Engineer: The target is a bacterial head-tail connector protein.

Target sequence: MEFQVVKGARTEGAAIITLEQAKANSKIDYDYEDALLQMYVDAIVDEFEGYTGSVILEREVSLYGSQWPTAKLVTGISPVQHISAVKYMDVDGVEQTLPTANYTVLKYDSGNGPKIVFNGELPEVEDDNDEAIEIQLVAGYATADMPSDIKKAALLSFSAVETFREDMPIKYNRTIYAVLQPYKKY

Starting minibinder sequence: DPEEDRLRRKMLRFLALQMRRARRRNPGDEEAIDEVFQDLMRKFEPIAEARLSEENQELFRERAREIRQ

Predicted complex (target, then binder):
Amino acid sequence: MEFQVVKGARTEGAAIITLEQAKANSKIDYDYEDALLQMYVDAIVDEFEGYTGSVILEREVSLYGSQWPTAKLVTGISPVQHISAVKYMDVDGVEQTLPTANYTVLKYDSGNGPKIVFNGELPEVEDDNDEAIEIQLVAGYATADMPSDIKKAALLSFSAVETFREDMPIKYNRTIYAVLQPYKKY
Amino acid sequence: DPEEDRLRRKMLRFLALQMRRARRRNPGDEEAIDEVFQDLMRKFEPIAEARLSEENQELFRERAREIRQ
Repeated sequence: MEFQVVKGARTEGAAIITLEQAKANSKIDYDYEDALLQMYVDAIVDEFEGYTGSVILEREVSLYGSQWPTAKLVTGISPVQHISAVKYMDVDGVEQTLPTANYTVLKYDSGNGPKIVFNGELPEVEDDNDEAIEIQLVAGYATADMPSDIKKAALLSFSAVETFREDMPIKYNRTIYAVLQPYKKY
Repeated sequence: DPEEDRLRRKMLRFLALQMRRARRRNPGDEEAIDEVFQDLMRKFEPIAEARLSEENQELFRERAREIRQ
């Protein structure tokens, strides 16, 4: 049973590092290139999320399905901060909220994100609606909770692009990816 | 203008690095690679218009096309 993942917009202000932090770390005291340097910061986020397969910058995510899972639902989203709500369209097409007593979130570790188990008597949902069930969750790290090693890797990546002309030493790439390895989704 | 030349060179360097990444991540997928290129060029356009002379804008576009190839 497979739910369709829809990622919402990143939370306003979510960042691994800010442009100001990146500039301070690299001792850049001018603003002429700020628009370009912001593109560097944004590209680092995309690179880190692409490499890890994880959601790093905080955002809302919805999982849509047509029927309640009969086994554990693997979210495939890592990390997950919490489930905000489980919504469903009842047989009359009216949106309802599933009581929290009807599901349990199992946070296994690991590279695959949490699993959700639905229990008790579950309500009937609208027929022929691929989005009859919506699981709303918050993924990624809030800026205040961003892991310090991810921030350090981002500062290193920014500095490497700014300091080295056309080529970045293989050693810097290995260091950055080694720091990111624990965050890689399996 | 030295600041202008520096900015143009940095923009081209960034483009080249991102295109290398795009090709590595999308081997053989020219449509995906071109989407990355076009997205970057859209983001560069306002910077180039605000900060570069017409001559440097033309040079930037010419070199960007070479990098795409």

All structures and binding effects discussed here are computed predictions, not experimental measurements.

What does E4R+L17R do to the starting design?

Analyst: Predicted binding is greatly reduced. In the binder's first helix, Glu4 originally grazes target Tyr32, and Leu17 grazes target Val161 and Glu166. The variant has no reliable pose. Arginine may be too long and polar for the space near Val161, but the two changes cannot be separated. The starting design remains the running best.

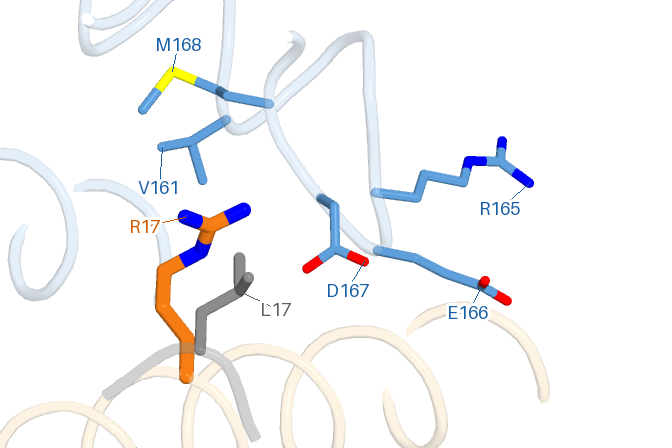
L17R near target Val161 and Glu166, with the old side chain gray, the new one orange and target residues blue. Each close-up shows one of several predicted models, with close polar atoms joined by dashes; only those that persist from model to model count as bonds in the text.

Engineer: What about L40I+R51K?

Analyst: Predicted binding is essentially unchanged, so neither is kept. In the binder's second helix, Ile40 only brushes target Met39, as leucine does. Binder Lys51 preserves arginine's packing against target Tyr32 and adds a backbone hydrogen bond to it. Binder Leu17 and Phe44 also gain packing against target Val161 and Leu36, respectively, without a net benefit.

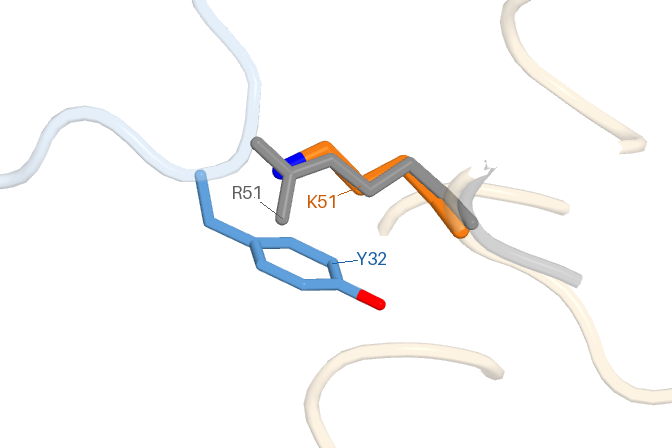
R51K beside target Tyr32.

Engineer: How does E4R+F44L fare?

Analyst: Predicted binding is improved, and this becomes the running best. Binder position 4 still only grazes target Tyr32, while Leu44, in the second helix, takes over phenylalanine's contact with target Met39. Binder Arg13 gains packing against target Glu166. Leucine may fit better against methionine, or the charge reversal may suit this acidic target; neither change is isolated.

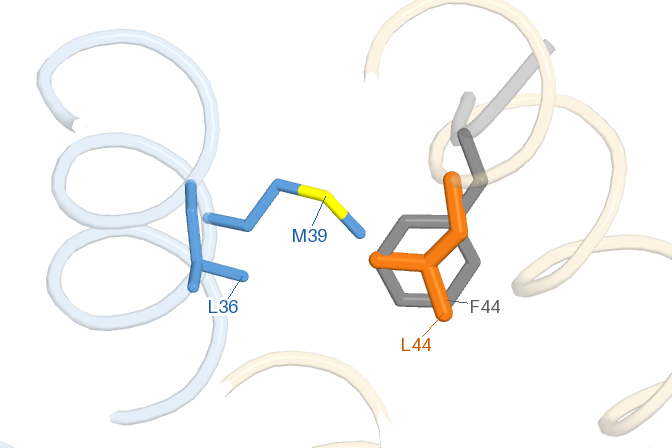
F44L beside target Leu36 and Met39.

Engineer: And E3V+K10M+M11W?

Analyst: This is expected to be a much weaker binder and is dropped. In the running best, binder Glu3 rests on target Tyr32, binder Met11 on target Leu36, and binder Lys10 forms salt bridges with target Glu33 and Glu162. The variant cannot be placed with confidence. Methionine cannot replace those charge pairs, and tryptophan may crowd Leu36.

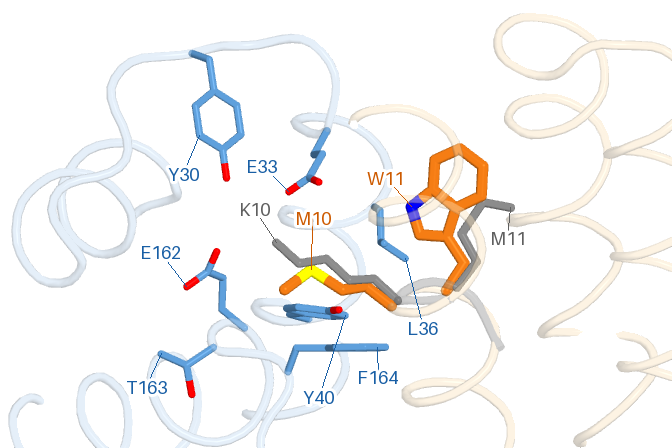
K10M+M11W laid onto the earlier pose, near target Glu33, Leu36 and Glu162.

Engineer: What happens with R6W+I47L+R51M?

Analyst: Predicted binding falls sharply, so the running best stands. Beforehand, binder Arg6 pairs with target Glu33, binder Ile47 sits against target Ala35 and Leu36, and binder Arg51 skims target Tyr32. No dependable pose emerges afterward. Removing positive charges near an acidic loop is a plausible cause, though leucine's different branching could also matter.

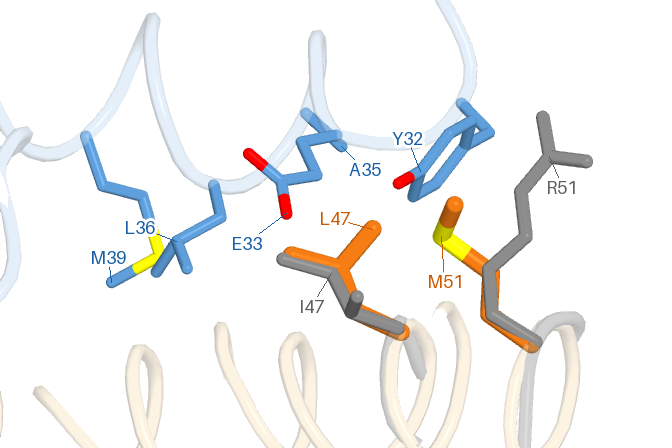
I47L+R51M laid onto the earlier pose, near target Tyr32, Ala35 and Leu36.

Engineer: What does R21L+K43G+R51K give?

Analyst: It is expected to be a stronger binder, and all three changes carry forward. Binder Leu21, in the first helix, gives up arginine's salt bridge with target Glu47, and binder Gly43, in the second, loses most of lysine's contact with target Met39. Binder Lys51 gains packing and a backbone hydrogen bond with target Tyr32. Since R51K brings no gain alongside L40I, the contacts do not fully explain this result.

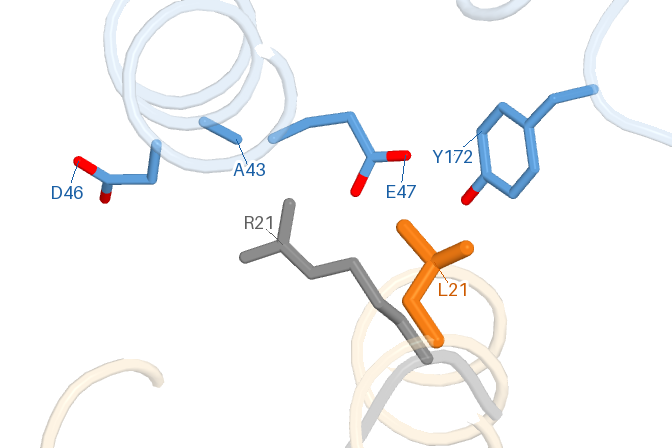
R21L near target Ala43, Asp46, Glu47 and Tyr172.

Engineer: How about E3A+D39K?

Analyst: Predicted binding improves, making this the running best. Binder Ala3 still lies against target Tyr32, so that contact needs no long side chain. In the second helix, binder Asp39 has no consistent partner, whereas Lys39 forms a salt bridge with target Asp46. That pairing probably helps, although both changes also remove negative charge that this acidic target may repel.

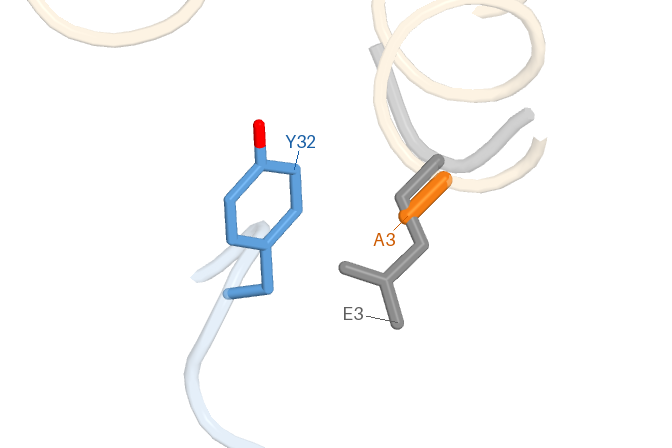
E3A beside target Tyr32.

Engineer: What is the effect of M11R+R13N+K39E?

Analyst: Predicted binding is greatly reduced, and the changes are discarded. Binder Met11 normally covers target Leu36, while binder Arg13 lies against target Phe164 and Glu166 and hydrogen-bonds to the Phe164 backbone. The variant's placement is uncertain. Each change could hurt: arginine brings charge to a hydrophobic contact, asparagine has less reach, and glutamate replaces Lys39's attraction to target Asp46 with a like charge.

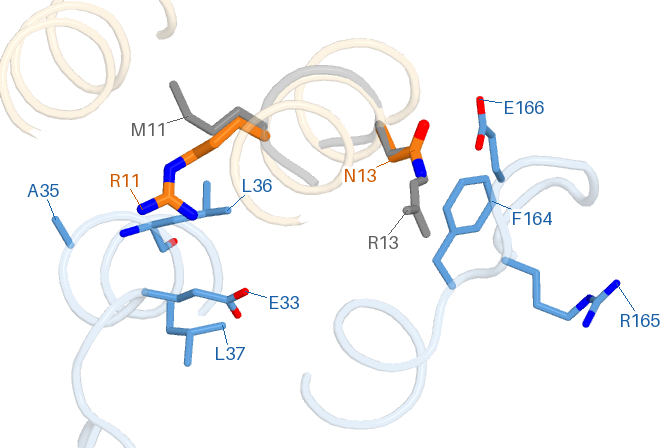
M11R+R13N laid onto the earlier pose, near target Leu36, Phe164 and Glu166.

Engineer: And R25P+G43M?

Analyst: The prediction is a far weaker binder, so neither is kept. Binder Arg25 forms a salt bridge with target Glu47, and binder Gly43 brushes target Met39, but neither replacement holds a lasting contact. The pose shifts, and binder Lys39 loses target Asp46, although binder Lys10 gains packing against target Glu162. Proline may distort the first helix, or methionine may need room that glycine leaves free.

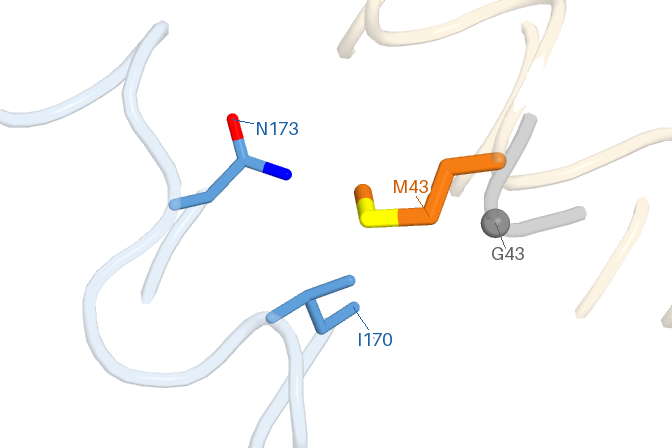
G43M near target Ile170 and Asn173, with the old binder laid onto the new pose.

Engineer: Where does K10Q+L40Q land?

Analyst: Predicted binding is reduced, leaving the running best in place. Binder Gln10 settles against target Phe164, without lysine's salt bridges to target Glu33 and Glu162. Binder position 40 stays in marginal contact with target Met39. The lost charge pairing is the likelier cause, since it is the clearer difference at the interface.

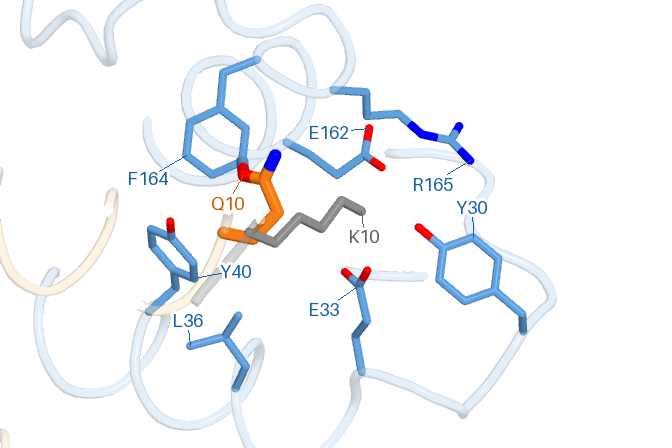
K10Q among target Glu33, Glu162 and Phe164.

Engineer: What about L40K+L44Q?

Analyst: Predicted binding drops steeply, and the variant is set aside. Binder Lys40 forms a salt bridge with target Asp46, but binder Lys39 loses its own, so the pairing merely changes hands. Binder Gln44 still meets target Met39, now with a polar side chain. Replacing both leucines probably weakens the hydrophobic surface facing Met39 and may loosen the binder's own core.

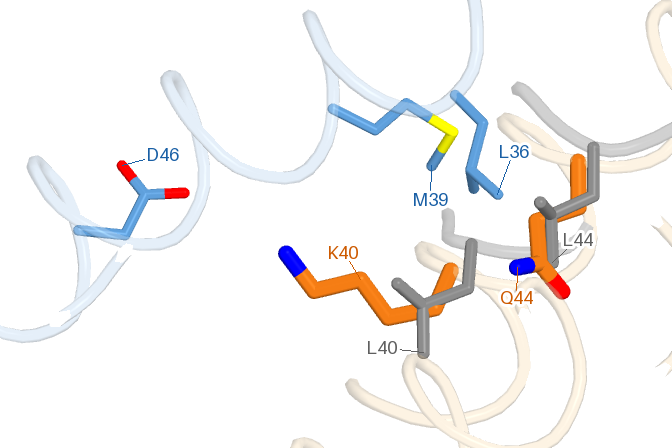
L40K+L44Q near target Leu36, Met39 and Asp46.

Engineer: How does R6N+F14I+K51R compare?

Analyst: It is expected to bind much more weakly and is not adopted. Binder Phe14, in the first helix, nestles among target Leu36, Met39, Tyr40 and Ala43, a patch that the smaller isoleucine may fill poorly. The variant also removes binder Arg6, which pairs with target Glu33, and binder Lys51, which contacts target Tyr32. Its pose is unresolved, and no single change can take the blame.

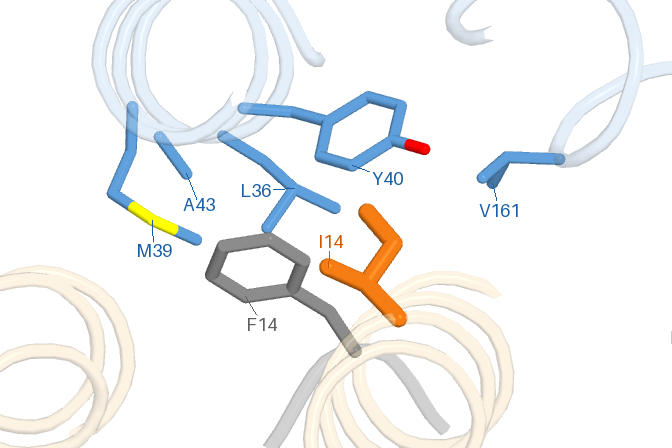
F14I among target Leu36, Met39, Tyr40 and Ala43.

Engineer: What comes of L7V+Q18I+R25H?

Analyst: A large reduction in predicted binding, so the running best holds. All three positions lie in the binder's first helix: Leu7 spans target Tyr32, Glu33 and Leu36, Gln18 grazes target Ala43, and Arg25 pairs with target Glu47. The new contacts cannot be assigned reliably. Valine may be too short, and mostly neutral histidine is a poor substitute in a salt bridge.

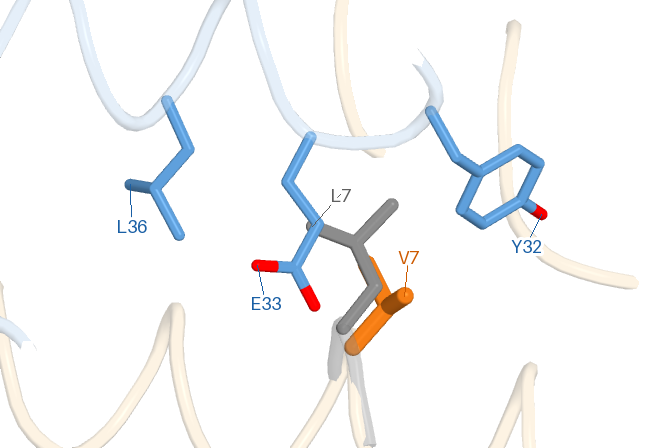
L7V laid onto the earlier pose, near target Tyr32, Glu33 and Leu36.

Engineer: And K10L+L40Y+K51Y?

Analyst: Predicted binding is much reduced, and nothing carries forward. Binder Leu10 still touches target Glu33 but cannot form salt bridges with it or Glu162. Binder Tyr51 and Leu7 both lose their packing against target Tyr32. Binder Tyr40 does reach target Ala43, and binder Arg13 gains hydrogen bonds to the backbone of target Arg165 and Met168, plus contact with Ile170. These gains apparently cannot offset the losses.

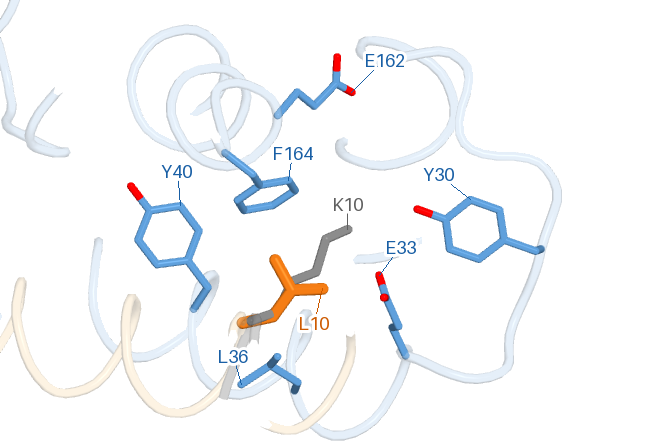
K10L near target Glu33, Glu162 and Phe164.

Engineer: What does Q18W+L52F+S53P do?

Analyst: Predicted binding is improved, and this becomes the running best. Where binder Gln18 only skims target Ala43, Trp18 lays its broad ring against target Ala43, Ile44 and Val161. Binder Arg25 gains packing against target Tyr51, while binder Lys51 loses its backbone hydrogen bond to target Tyr32. Binder loop positions 52 and 53 have no persistent target contact before or after. Covering more hydrophobic surface is the likeliest explanation, though the loop changes could help indirectly.

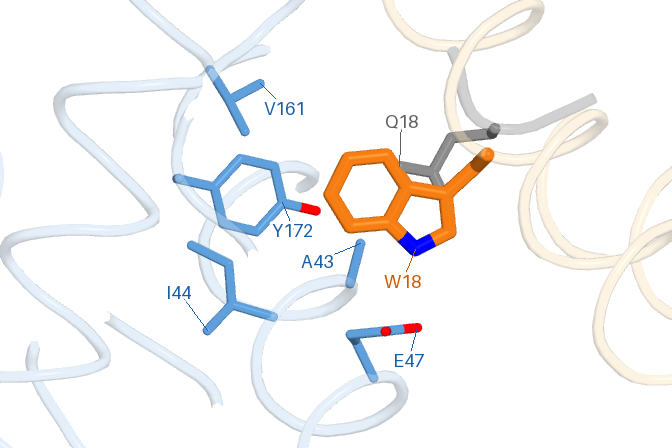
Q18W among target Ala43, Ile44 and Val161.

Engineer: How about R4M+R9K+K10I?

Analyst: This is predicted to be a far weaker binder and is dropped. In the running best, binder Arg4 brushes target Tyr32, and binder Arg9 and Lys10 lean on target Phe164, with Lys10 also bridging target Glu33 and Glu162. The variant finds no trustworthy pose. Every variant replacing Lys10 fares worse, which suggests its charge matters, although it is never changed alone.

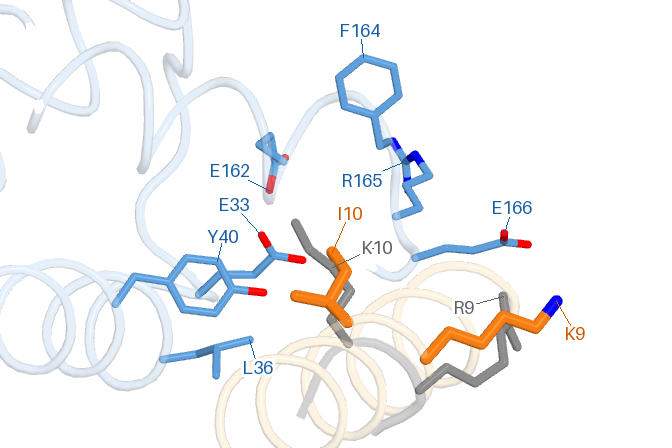
R9K+K10I near target Glu33, Glu162 and Phe164.

Engineer: What happens with A3P+L21S+I47Y?

Analyst: Predicted binding is greatly reduced, so these are not kept. Beforehand, binder Ala3 contacts target Tyr32, binder Leu21 grazes target Glu47 and Tyr172, and binder Ile47 fits against target Ala35 and Leu36. How the variant would sit is unclear. Tyrosine may be too bulky there, while proline and serine could unsettle the first helix.

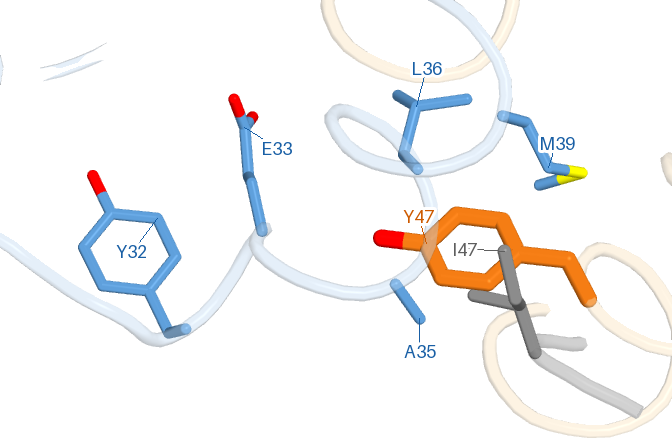
I47Y near target Tyr32, Ala35 and Leu36.

Engineer: Which design is best overall?

Analyst: The one carrying E3A+E4R+Q18W+R21L+D39K+K43G+F44L+R51K+L52F+S53P. Its predicted binding is greatly improved over the start, and its interface is modelled with confidence.

Final sequence: DPARDRLRRKMLRFLALWMRLARRRNPGDEEAIDEVFQKLMRGLEPIAEAKFPEENQELFRERAREIRQ

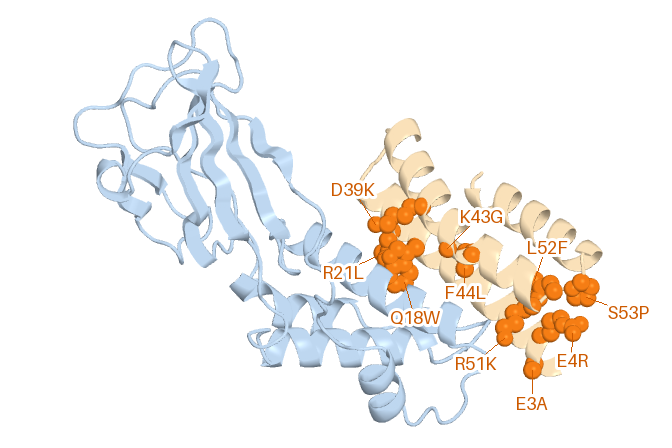
The whole final complex, with the target pale blue, the binder pale orange and side chains that differ from the start as orange spheres.

Engineer: What does this target want from a binder?

Analyst: The predictions favor a hydrophobic center bordered by positive charges. On the binder's first helix, Leu7 and Met11 cover target Leu36, aromatic Phe14 fills the patch around target Met39 and Tyr40, and a large ring at position 18 extends coverage to target Ile44 and Val161. On the second helix, aliphatic Leu44 meets target Met39, and Ile47 meets target Ala35 and Leu36.

Around that center, the favored charge pairs are binder Lys10 with target Glu33 and Glu162, binder Arg25 with target Glu47, and binder Lys39 with target Asp46. The long side chains of binder Arg9 and Arg13 lie against target Phe164, while binder Ala3 and Lys51 contact target Tyr32.

The predictions disfavor variants that neutralize binder position 10 or 25, put an acid at 39, place polar residues at 11 or 44, shrink 7 or 14, enlarge 47, or introduce proline into the first helix. Because every variant combines changes, each of these preferences remains an inference.